Redesigning a minibinder for an arginine-edged strand surface on LolA

The most distinctive feature of this site is an arginine that points out from a β-strand, with small and greasy residues on the neighbouring strands and two more arginines further along the sheet. A binder here has to satisfy positive charge and cover a hydrophobic patch at the same time. The target is the outer membrane lipoprotein carrier protein LolA, which ferries lipoproteins across the periplasm of Gram-negative bacteria. The binder is a 94-residue helical minibinder. Nothing described here was made or tested in a laboratory: the structures and the binding outcomes are all computed.

Target sequence: MTLSRRDLGFGLAAIASLAALPAAAQSGLSAEDRATLATAQTYLQNLTSAQGTFTETGAGGQRRSGRFWLQRPGRMRFEYTDPAGLLVVSDGSNVKRYDPRLNVFRQVPLGATPLSTFLARNVRLDQGVRIDRVTRMQSGAFALTVRDSSRPNDGSVILAFAGNPMRLQEWTITEASGARTRTQLTSLTPASGLSASLFRLTDPTRRPGRN

Starting binder sequence: EERLSEKELKKVARKIIKYLDKIEKGDEKDIEKAIKLLKEGAEKGFDEIYPFMLAVEMADLLEDVKKNGFSKKKRKQFKFLYKDLKMELEELIK

Co-folded model of the target and the binder:
């Protein structure tokens, strides 16, 4: 199944629309770029369980918001409070999306998405994604531009890290069409004791035994 | 070197808008100047992540346009970036 912006909605679901990327060498990156990348990799590795809030701004200026949870490896939940009921959940094997307004359920294997790299047990930013550029602000903030090296026109993701102490602040996904979705993490807090039920989503449009 | 002062940053932002407005209207004569200013703003001036990210992305697009010209797809991408970037720069200038 080919995923699109419409199928997954905005935010982390849109990240799932990128094709799996071959492992790419980091040739062409400066020593400073590699140090920055190592900093991002260490930060992501240490973010093993967390929760928070987000806002999402789509191409038409649509604003959405909600709460999120993540638990490495491979588990996440984005629960929209506006629009109410929209869910994006990774159970560690599949990324699932349910839109109750449309009564539409979609899923794809986690391994077919860039999320598999960012939520891996061991984060390796030289595997599964291609880092096209590292850009640094004088303030100490920085951004990573990630692209599918085999399909350079299919879209990109920019991940932004900022603050003191530094954290993942936001990302922007640009699809092949040029459509852009911005997700800002309005809060992000390390968490413990997250319920396993947060990361389960059974297809609400099906009844047991119909598979 | 040194971070742009608030006054200098507003001046750079106004110039970026001026050149992007021209490019939106089809006047690509000063595309290299737009690229230079976008990079200057991103590297030395912008304190907020979103205008920084937009400037980086626009500079990359315009580098490609300078080399290869606009296509329908790249014109659409420019329009999306231009809308958001202009809005952020106008807010910064206030």
């Amino acid at each position: 199944m080919t995923l699109s912006r419409r199928d997954l909605g905005f935010g982390l679901a849109a990240i799932a629309s990128l094709a799996a990327l071959p492992a790419a060498a980091q040739s062409g990156l400066s020593a400073e770029d590699r140090a920055t990348l190592a900093t991002a990799q260490t930060y992501l590795q240490n973010l093993t369980s967390a929760q928070g809030t987000f806002t999402e701004t789509g191409a038409g200026g649509q604003r959405r918001s909600g709460r999120f949870w993540l638990q490495r490896p491979g588990r996440m939940r984005f629960e929209y409070t506006d629009p109410a009921g929209l869910l994006v959940v990774s159970d560690g094997s599949n990324v699932k999306r349910y839109d109750p307004r449309l009564n539409v359920f979609r899923q794809v294997p986690l391994g077919a998405t860039p999320l598999s790299t960012f939520l891996a047990r061991n984060v390796r930013l030289d595997q599964g994604v291609r880092i096209d550029r590292v850009t640094r602000m004088q303030s100490g903030a920085f951004a990573l531009t990630v692209r599918d090296s085999s399909r350079p026109n299919d879209g990109s993701v920019i991940l932004a890290f900022a603050g003191n102490p530094m954290r993942l602040q936001e990302w922007t996904i640009t699809e092949a069409s040029g459509a852009r979705t911005r997700t800002q993490l309005t809060s992000l807090t390390p968490a413990s004791g997250l319920s396993a039920s947060l990361f389960r989503l059974t297809d609400p449009t099906r009844r047991p035994g119909r598979n | 070197e040194e971070r742009l002062s608030e006054k200098e940053l507003k001046k750079v932002a106004r110039k970026i808008i001026k050149y992007l407005d021209k490019i939106e209207k089809g006047d690509e004569k000063d595309i290299e100047k737009a690229i230079k200013l976008l990079k200057e703003g991103a590297e030395k001036g912008f304190d907020e992540i979103y205008p920084f990210m937009l400037a980086v992305e626009m500079a990359d697009l315009l580098e490609d346009v300078k080399k290869n010209g606009f296509s329908k797809k790249k014109r659409k991408q420019f329009k999306f970036l231009y809308k958001d970037l202009k809005m952020e720069l106008e807010e910064l200038i206030k």

The arginine in question is the target's R133, and its two companions are R180 and R182. In the starting design, the binder's helix 3 lies across the strands. Its I49 and M53 cover the hydrophobic patch around A160 and I158, D60 forms a salt bridge with R133, and E57 forms one with R180. Helix 4 adds F80, against G178 and A179, and D84, which pairs with R180. Near the binder's N-terminus, a loop meets Q138. Each mutant below is compared with the baseline, meaning the best design up to that point, which at the outset is the starting design.

The R3S + K44N mutant changed two residues near the target's Q138. R3, in the N-terminal loop, made a hydrogen bond to Q138 through its backbone, while K44, on helix 2, only grazed that residue. Predicted binding of the target by this binder after R3S + K44N remained comparable, so the baseline was kept. S3 lost the backbone hydrogen bond, and N44 gained one to Q138. One polar contact probably stood in for the other.

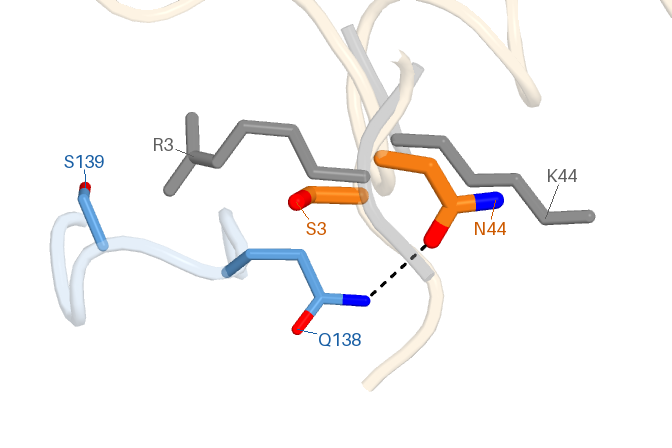
Close-up of R3S and K44N beside the target's Q138 and S139, with the old side chains in gray, the new ones in orange and the target in blue. These views use one predicted model apiece and draw its polar contacts as dashes; the description keeps to bonds found in a majority of the models.

The E43D + F80Y mutant paired a helix 2 residue with one on helix 4. E43 lightly touched Q138, and F80 lay against G178 and A179. The two replacements in the binder are expected to leave affinity for the target intact, and the baseline did not change. D43 made a backbone hydrogen bond to Q138, while Y80 still covered G178 and A179 and also reached A59 and R180. Tyrosine keeps the aromatic ring of phenylalanine, which may be why the swap was tolerated.

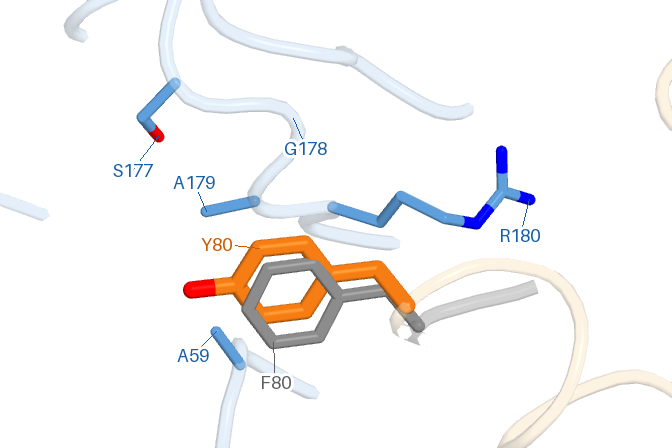
Close-up of F80Y with the target's A59, S177, G178, A179 and R180.

The M53V + E88Q mutant altered the middle of helix 3 and the far end of helix 4. M53 spread over I158, A160, E170 and W171, and E88 sat at the edge of R182. Per the run, this pair of replacements appears to boost binding, and both were carried forward. The contacts do not explain it: V53 kept only I158, and Q88 touched R182 as lightly as before. The smaller valine may simply be less crowded, but the two changes were not separated.

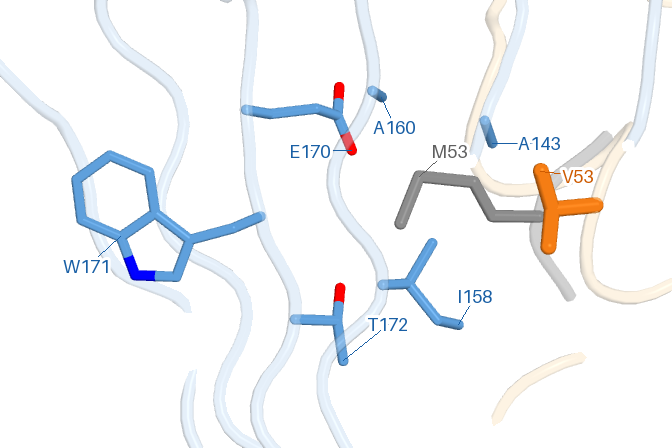
Close-up of M53V with the target's A143, I158, A160, E170, W171 and T172.

The F52A mutant made a single replacement next door on helix 3. F52 was a large aromatic side chain packed against T135, R136 and M137. Binding of the target by this binder after F52A improved, according to the prediction, and A52 joined the baseline. The alanine still met M137, and the neighbouring V53 now also packed against T135. A plausible reading is that removing the bulky ring let the rest of the helix settle closer to the strand.

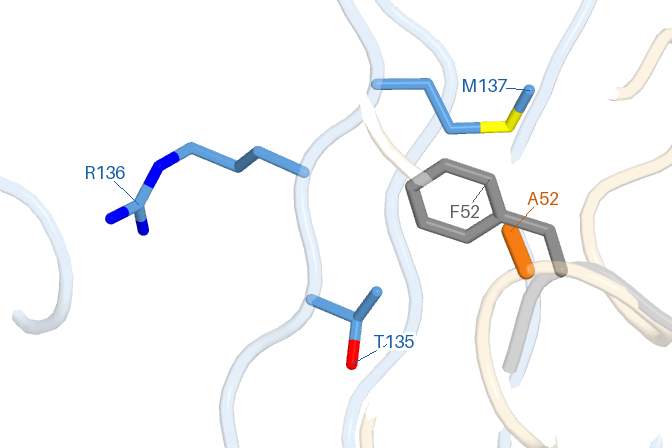
Close-up of F52A with the target's T135, R136 and M137.

The E48R + Y50Q mutant changed the start of helix 3 and the loop just before it. E48 brushed M137, and Y50 packed against T172 and R182. Together the replacements are expected to lower affinity for the target, and by a wide margin, so the baseline stood. The model no longer placed the binder with any confidence, which leaves no new contacts to interpret. Losing the aromatic ring and adding positive charge near an arginine-rich surface could each have hurt, and this mutant cannot tell them apart.

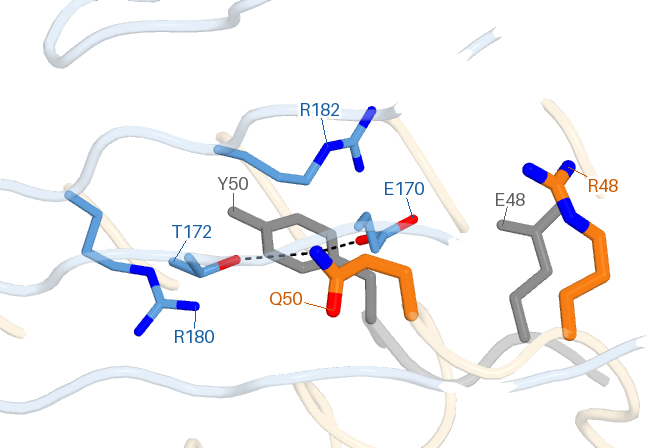
Close-up of Y50Q and E48R with the target's E170, T172, R180 and R182.

The F46Y + E57D mutant joined a loop change to a shortened acid on helix 3. F46 made only slight contact with M137, while E57 held a salt bridge with R180. Per the run, the pair appears to compromise binding, and neither replacement was kept. Oddly, D57 was modelled in salt bridges with both R133 and R180, L54 moved onto R180, and Y46 touched M137 much as before. The contacts therefore do not account for the loss.

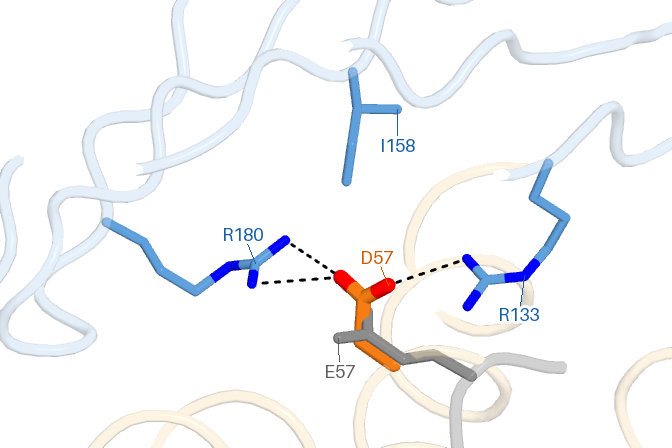
Close-up of E57D with the target's R133, I158 and R180.

The I49F mutant tested one position at the start of helix 3. I49 was nestled among M137, A141, F142, A143 and A160, the greasiest part of the site. Predicted binding of the target by this binder after I49F deteriorated severely, and isoleucine stayed in the baseline. F49 kept M137 and A160 and picked up E170, but lost A141, F142 and A143. The larger, flat ring probably does not fit among these small side chains as isoleucine does.

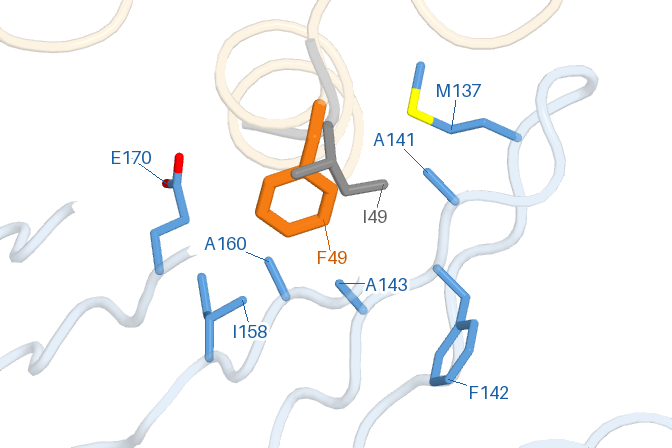
Close-up of I49F with the target's M137, A141, F142, A143, I158, A160 and E170.

The L54D mutant placed an acid on helix 3 near the target's arginines. L54 had only skimmed R180. The replacement in the binder is expected to lower affinity for the target, and the baseline kept its leucine. The new contacts looked attractive, since D54 formed salt bridges with R180 and R182, and D84 formed one with R180. But I49 lost F142 and A143, gaining only A162. The extra charge pairing may have come at the expense of hydrophobic packing.

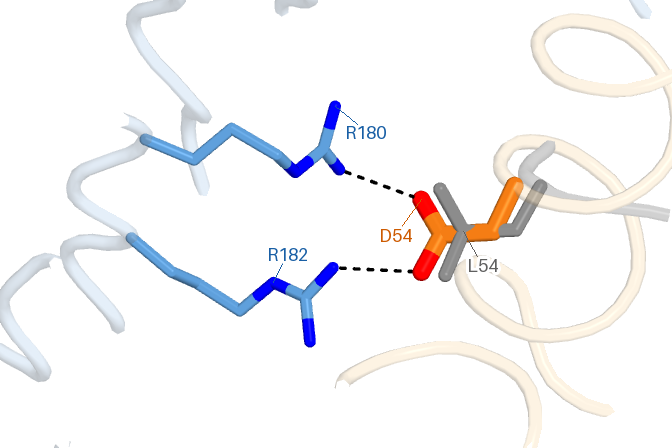
Close-up of L54D with the target's R180 and R182.

The V56E + F80Y mutant put an acid on helix 3 and brought back the tyrosine seen earlier on helix 4. V56 packed against R133, and F80 against G178. Per the run, the two replacements appear to boost binding, and both entered the baseline. E56 formed a salt bridge with R133 and a hydrogen bond to T135, while Y80 covered S177, G178 and A179. I49 gained T135, and A52 let go of M137. A negative charge beside R133 is a sensible reason for the gain, though Y80 may have shared in it.

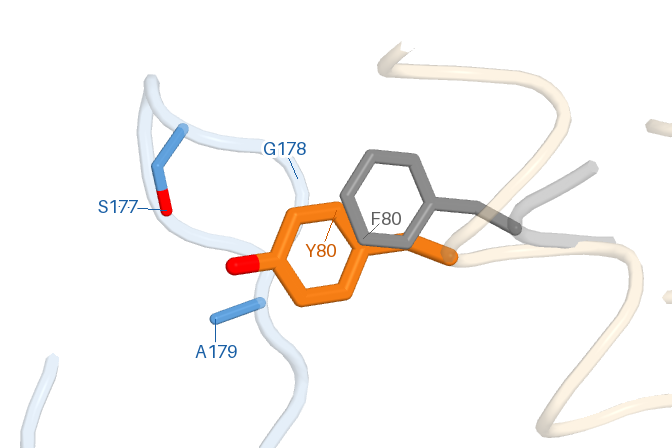
Close-up of F80Y with the target's S177, G178 and A179.

The A52S + L81G mutant trimmed helix 4 and added a hydroxyl to helix 3. A52 touched T135 lightly, and L81 did the same to R180. Binding of the target by this binder after A52S + L81G deteriorated in the prediction, so the baseline was unchanged. S52 grazed T135 and M137, G81 had no lasting contact with the target, and L54 shifted onto R180. Glycine tends to loosen helices, which may have contributed, but the serine was not tested alone.

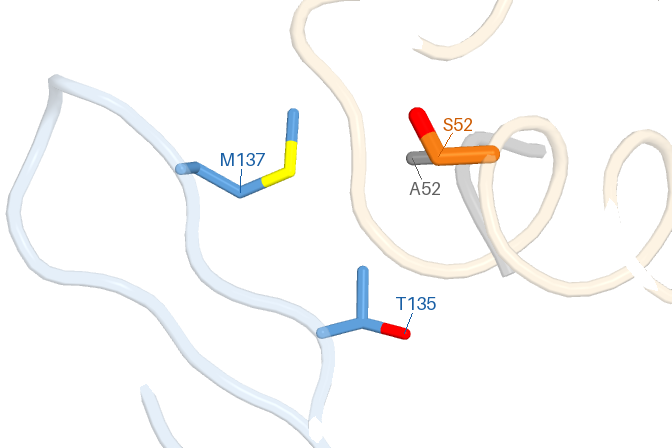
Close-up of A52S with the target's T135 and M137.

The R3W + D84N mutant combined a large aromatic residue in the N-terminal loop with the loss of an acid on helix 4. R3 packed against Q138, and D84 lay at the margin of R180. These replacements in the binder are expected to lower affinity for the target, and the baseline held. W3 still packed against Q138 and added a hydrogen bond to it, N84 touched R180 no more than the aspartate had, and Y80 lost S177. Those small shifts do not clearly explain the result.

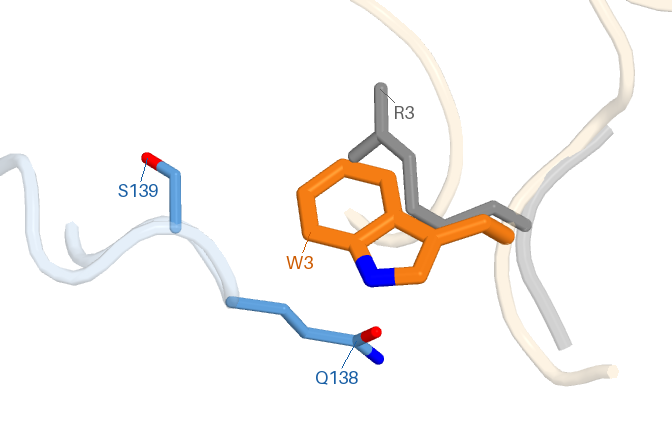
Close-up of R3W with the target's Q138 and S139.

The V53Y + E56V mutant altered two neighbours on helix 3. V53 packed against T135 and I158, and E56 had its salt bridge with R133 and hydrogen bond to T135. Per the run, the pair appears to compromise binding, and the baseline kept V53 and E56. Y53 reached A143, I158 and T172 and hydrogen-bonded to E170 and T172, whereas V56 only packed against R133. A52 regained M137, but I49 lost T135. Giving up the negative charge beside R133 is the likeliest cost, although the tyrosine could also have done harm.

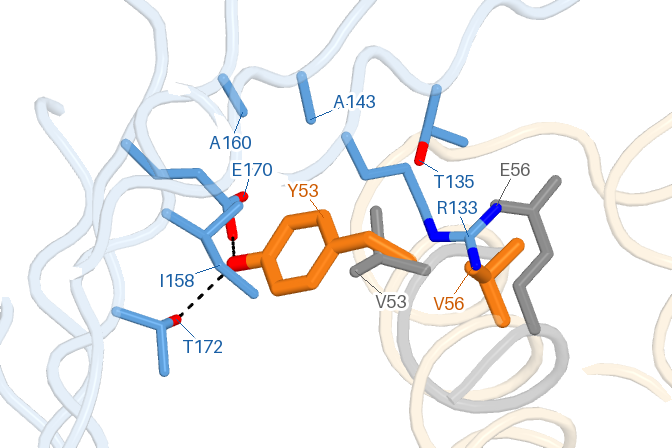
Close-up of V53Y and E56V with the target's R133, T135, A143, I158, A160, E170 and T172.

The D60E + Q88R mutant lengthened an acid on helix 3 and added a positive charge on helix 4. D60 held a salt bridge with R133, and Q88 made faint contact with R182. Predicted binding of the target by this binder after D60E + Q88R deteriorated sharply, leaving the baseline as it was. E60 kept the salt bridge and D84 gained one with R180, but R88 ended up close to R182, which carries the same charge. Repulsion there is a reasonable suspect, though the longer acid cannot be cleared.

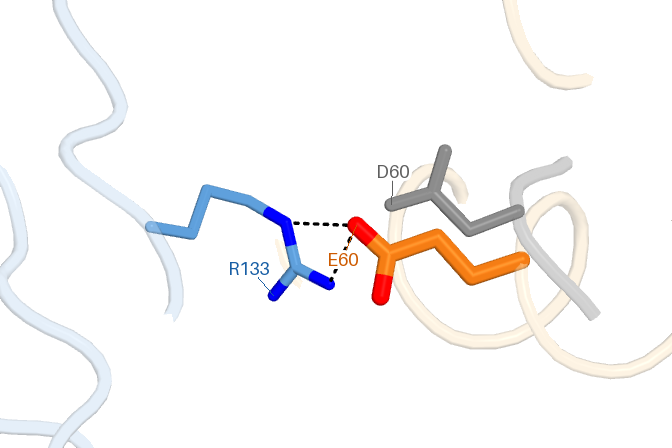
Close-up of D60E with the target's R133.

The D47E + D84S mutant changed a loop residue and one on helix 4. D47 hardly met M137, and D84 hardly met R180. The two replacements in the binder are expected to raise affinity for the target, and both were adopted into the baseline. E47 and S84 made the same marginal contacts as their predecessors, so the interface offers no explanation, and the gain cannot be assigned to either one.

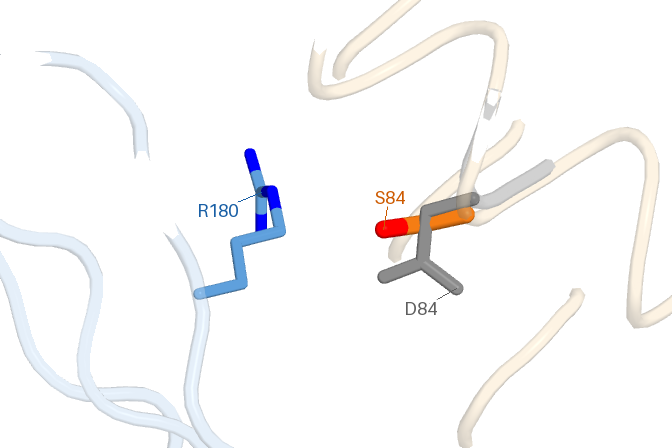
Close-up of D84S with the target's R180.

The V53I + E56Y mutant returned to the middle of helix 3. V53 packed against T135 and I158, while E56 packed against R133 and T135 and hydrogen-bonded to T135. Per the run, the pair appears to compromise binding, and the baseline was retained. I53 exchanged T135 for A143, and Y56 still packed against R133 and T135 but without the hydrogen bond. Elsewhere, R3 hydrogen-bonded to Q138 and L54 packed against R180. Tyrosine cannot offer R133 a negative charge, which may be the main loss.

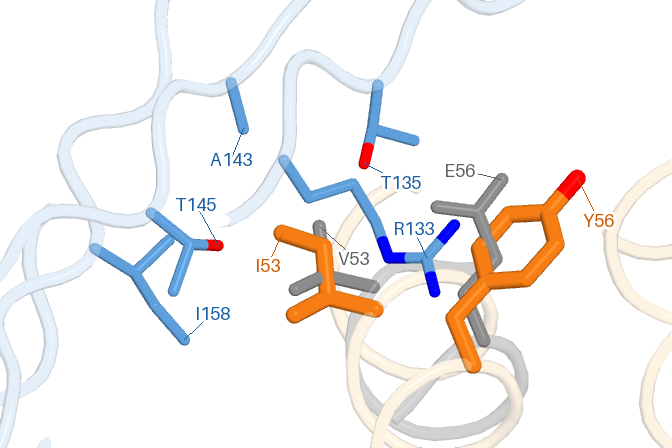
Close-up of V53I and E56Y with the target's R133, T135, A143, T145 and I158.

The E43D + F46W mutant worked at the edge of the interface. E43, on helix 2, brushed Q138, and F46, in the loop before helix 3, brushed M137. Binding of the target by this binder after E43D + F46W deteriorated, according to the prediction, and neither replacement was kept. D43 had no lasting contact with the target, and W46 touched M137 as slightly as phenylalanine had. So little changed at the interface that the cause remains unclear.

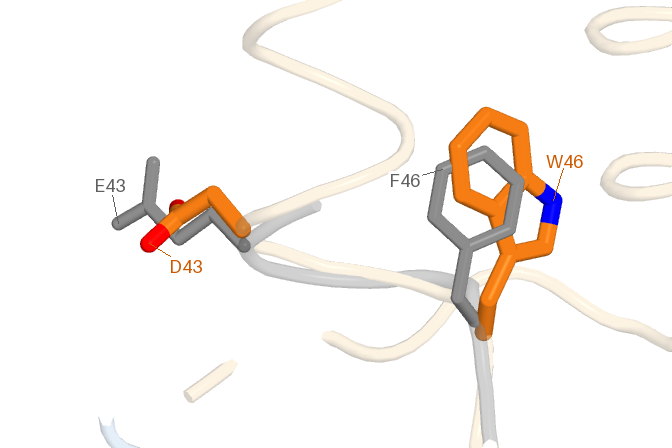
Close-up of F46W and E43D, where no target residue is close enough to be drawn.

The best design overall is therefore the starting binder with D47E, F52A, M53V, V56E, F80Y, D84S and E88Q. It is predicted to bind far better than the starting design, and its modelled interface is confident.

Final binder sequence: EERLSEKELKKVARKIIKYLDKIEKGDEKDIEKAIKLLKEGAEKGFEEIYPAVLAEEMADLLEDVKKNGFSKKKRKQFKYLYKSLKMQLEELIK

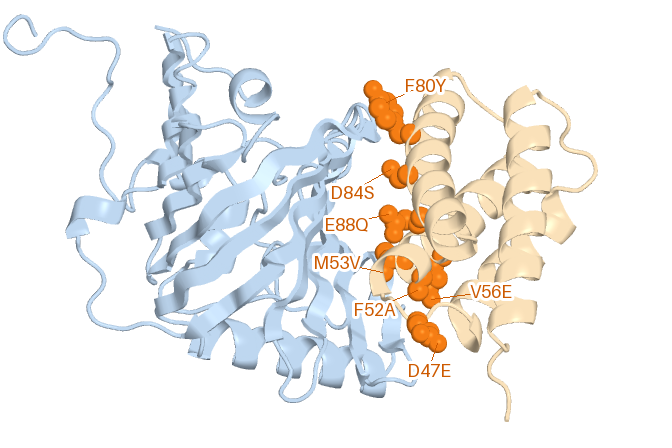
The whole final complex, with the target in pale blue, the binder in pale orange and the side chains that differ from the start shown as orange spheres.

What the predictions favor is a helix 3 that is greasy at one end and acidic at the other. I49 belongs in the pocket formed by M137, A141, F142, A143 and A160, where a compact, branched side chain is favored and phenylalanine is strongly disfavored. Position 52, facing T135 and M137, favors alanine over phenylalanine. Position 53, near I158, did best with valine, though the alternatives were always tried alongside other changes. Y50 covers T172 and R182 and looks worth keeping, with the caution that its only replacement came with a second change.

R133 calls for negative charge. D60 pairs with it, and E56 sits beside it and hydrogen-bonds to T135; both designs that gave up E56 fared worse, each with a change at 53 as well. E57 serves R180 and is best left alone, since shortening it, along with a loop change, did not help. More acid is not always better, however: L54 is favored over aspartate even though aspartate found two arginines to pair with.

On helix 4, position 80 needs an aromatic ring over G178 and A179, and the final design uses tyrosine, which also reaches S177. K73 and K83 add hydrogen bonds, to N153 and to the backbone of A59. Positive charge close to R182 is best avoided, as is glycine at position 81, although neither was tested alone. The contacts around Q138 appear more forgiving, but bulky aromatic residues at positions 3 and 46 brought no predicted benefit in the combinations tried.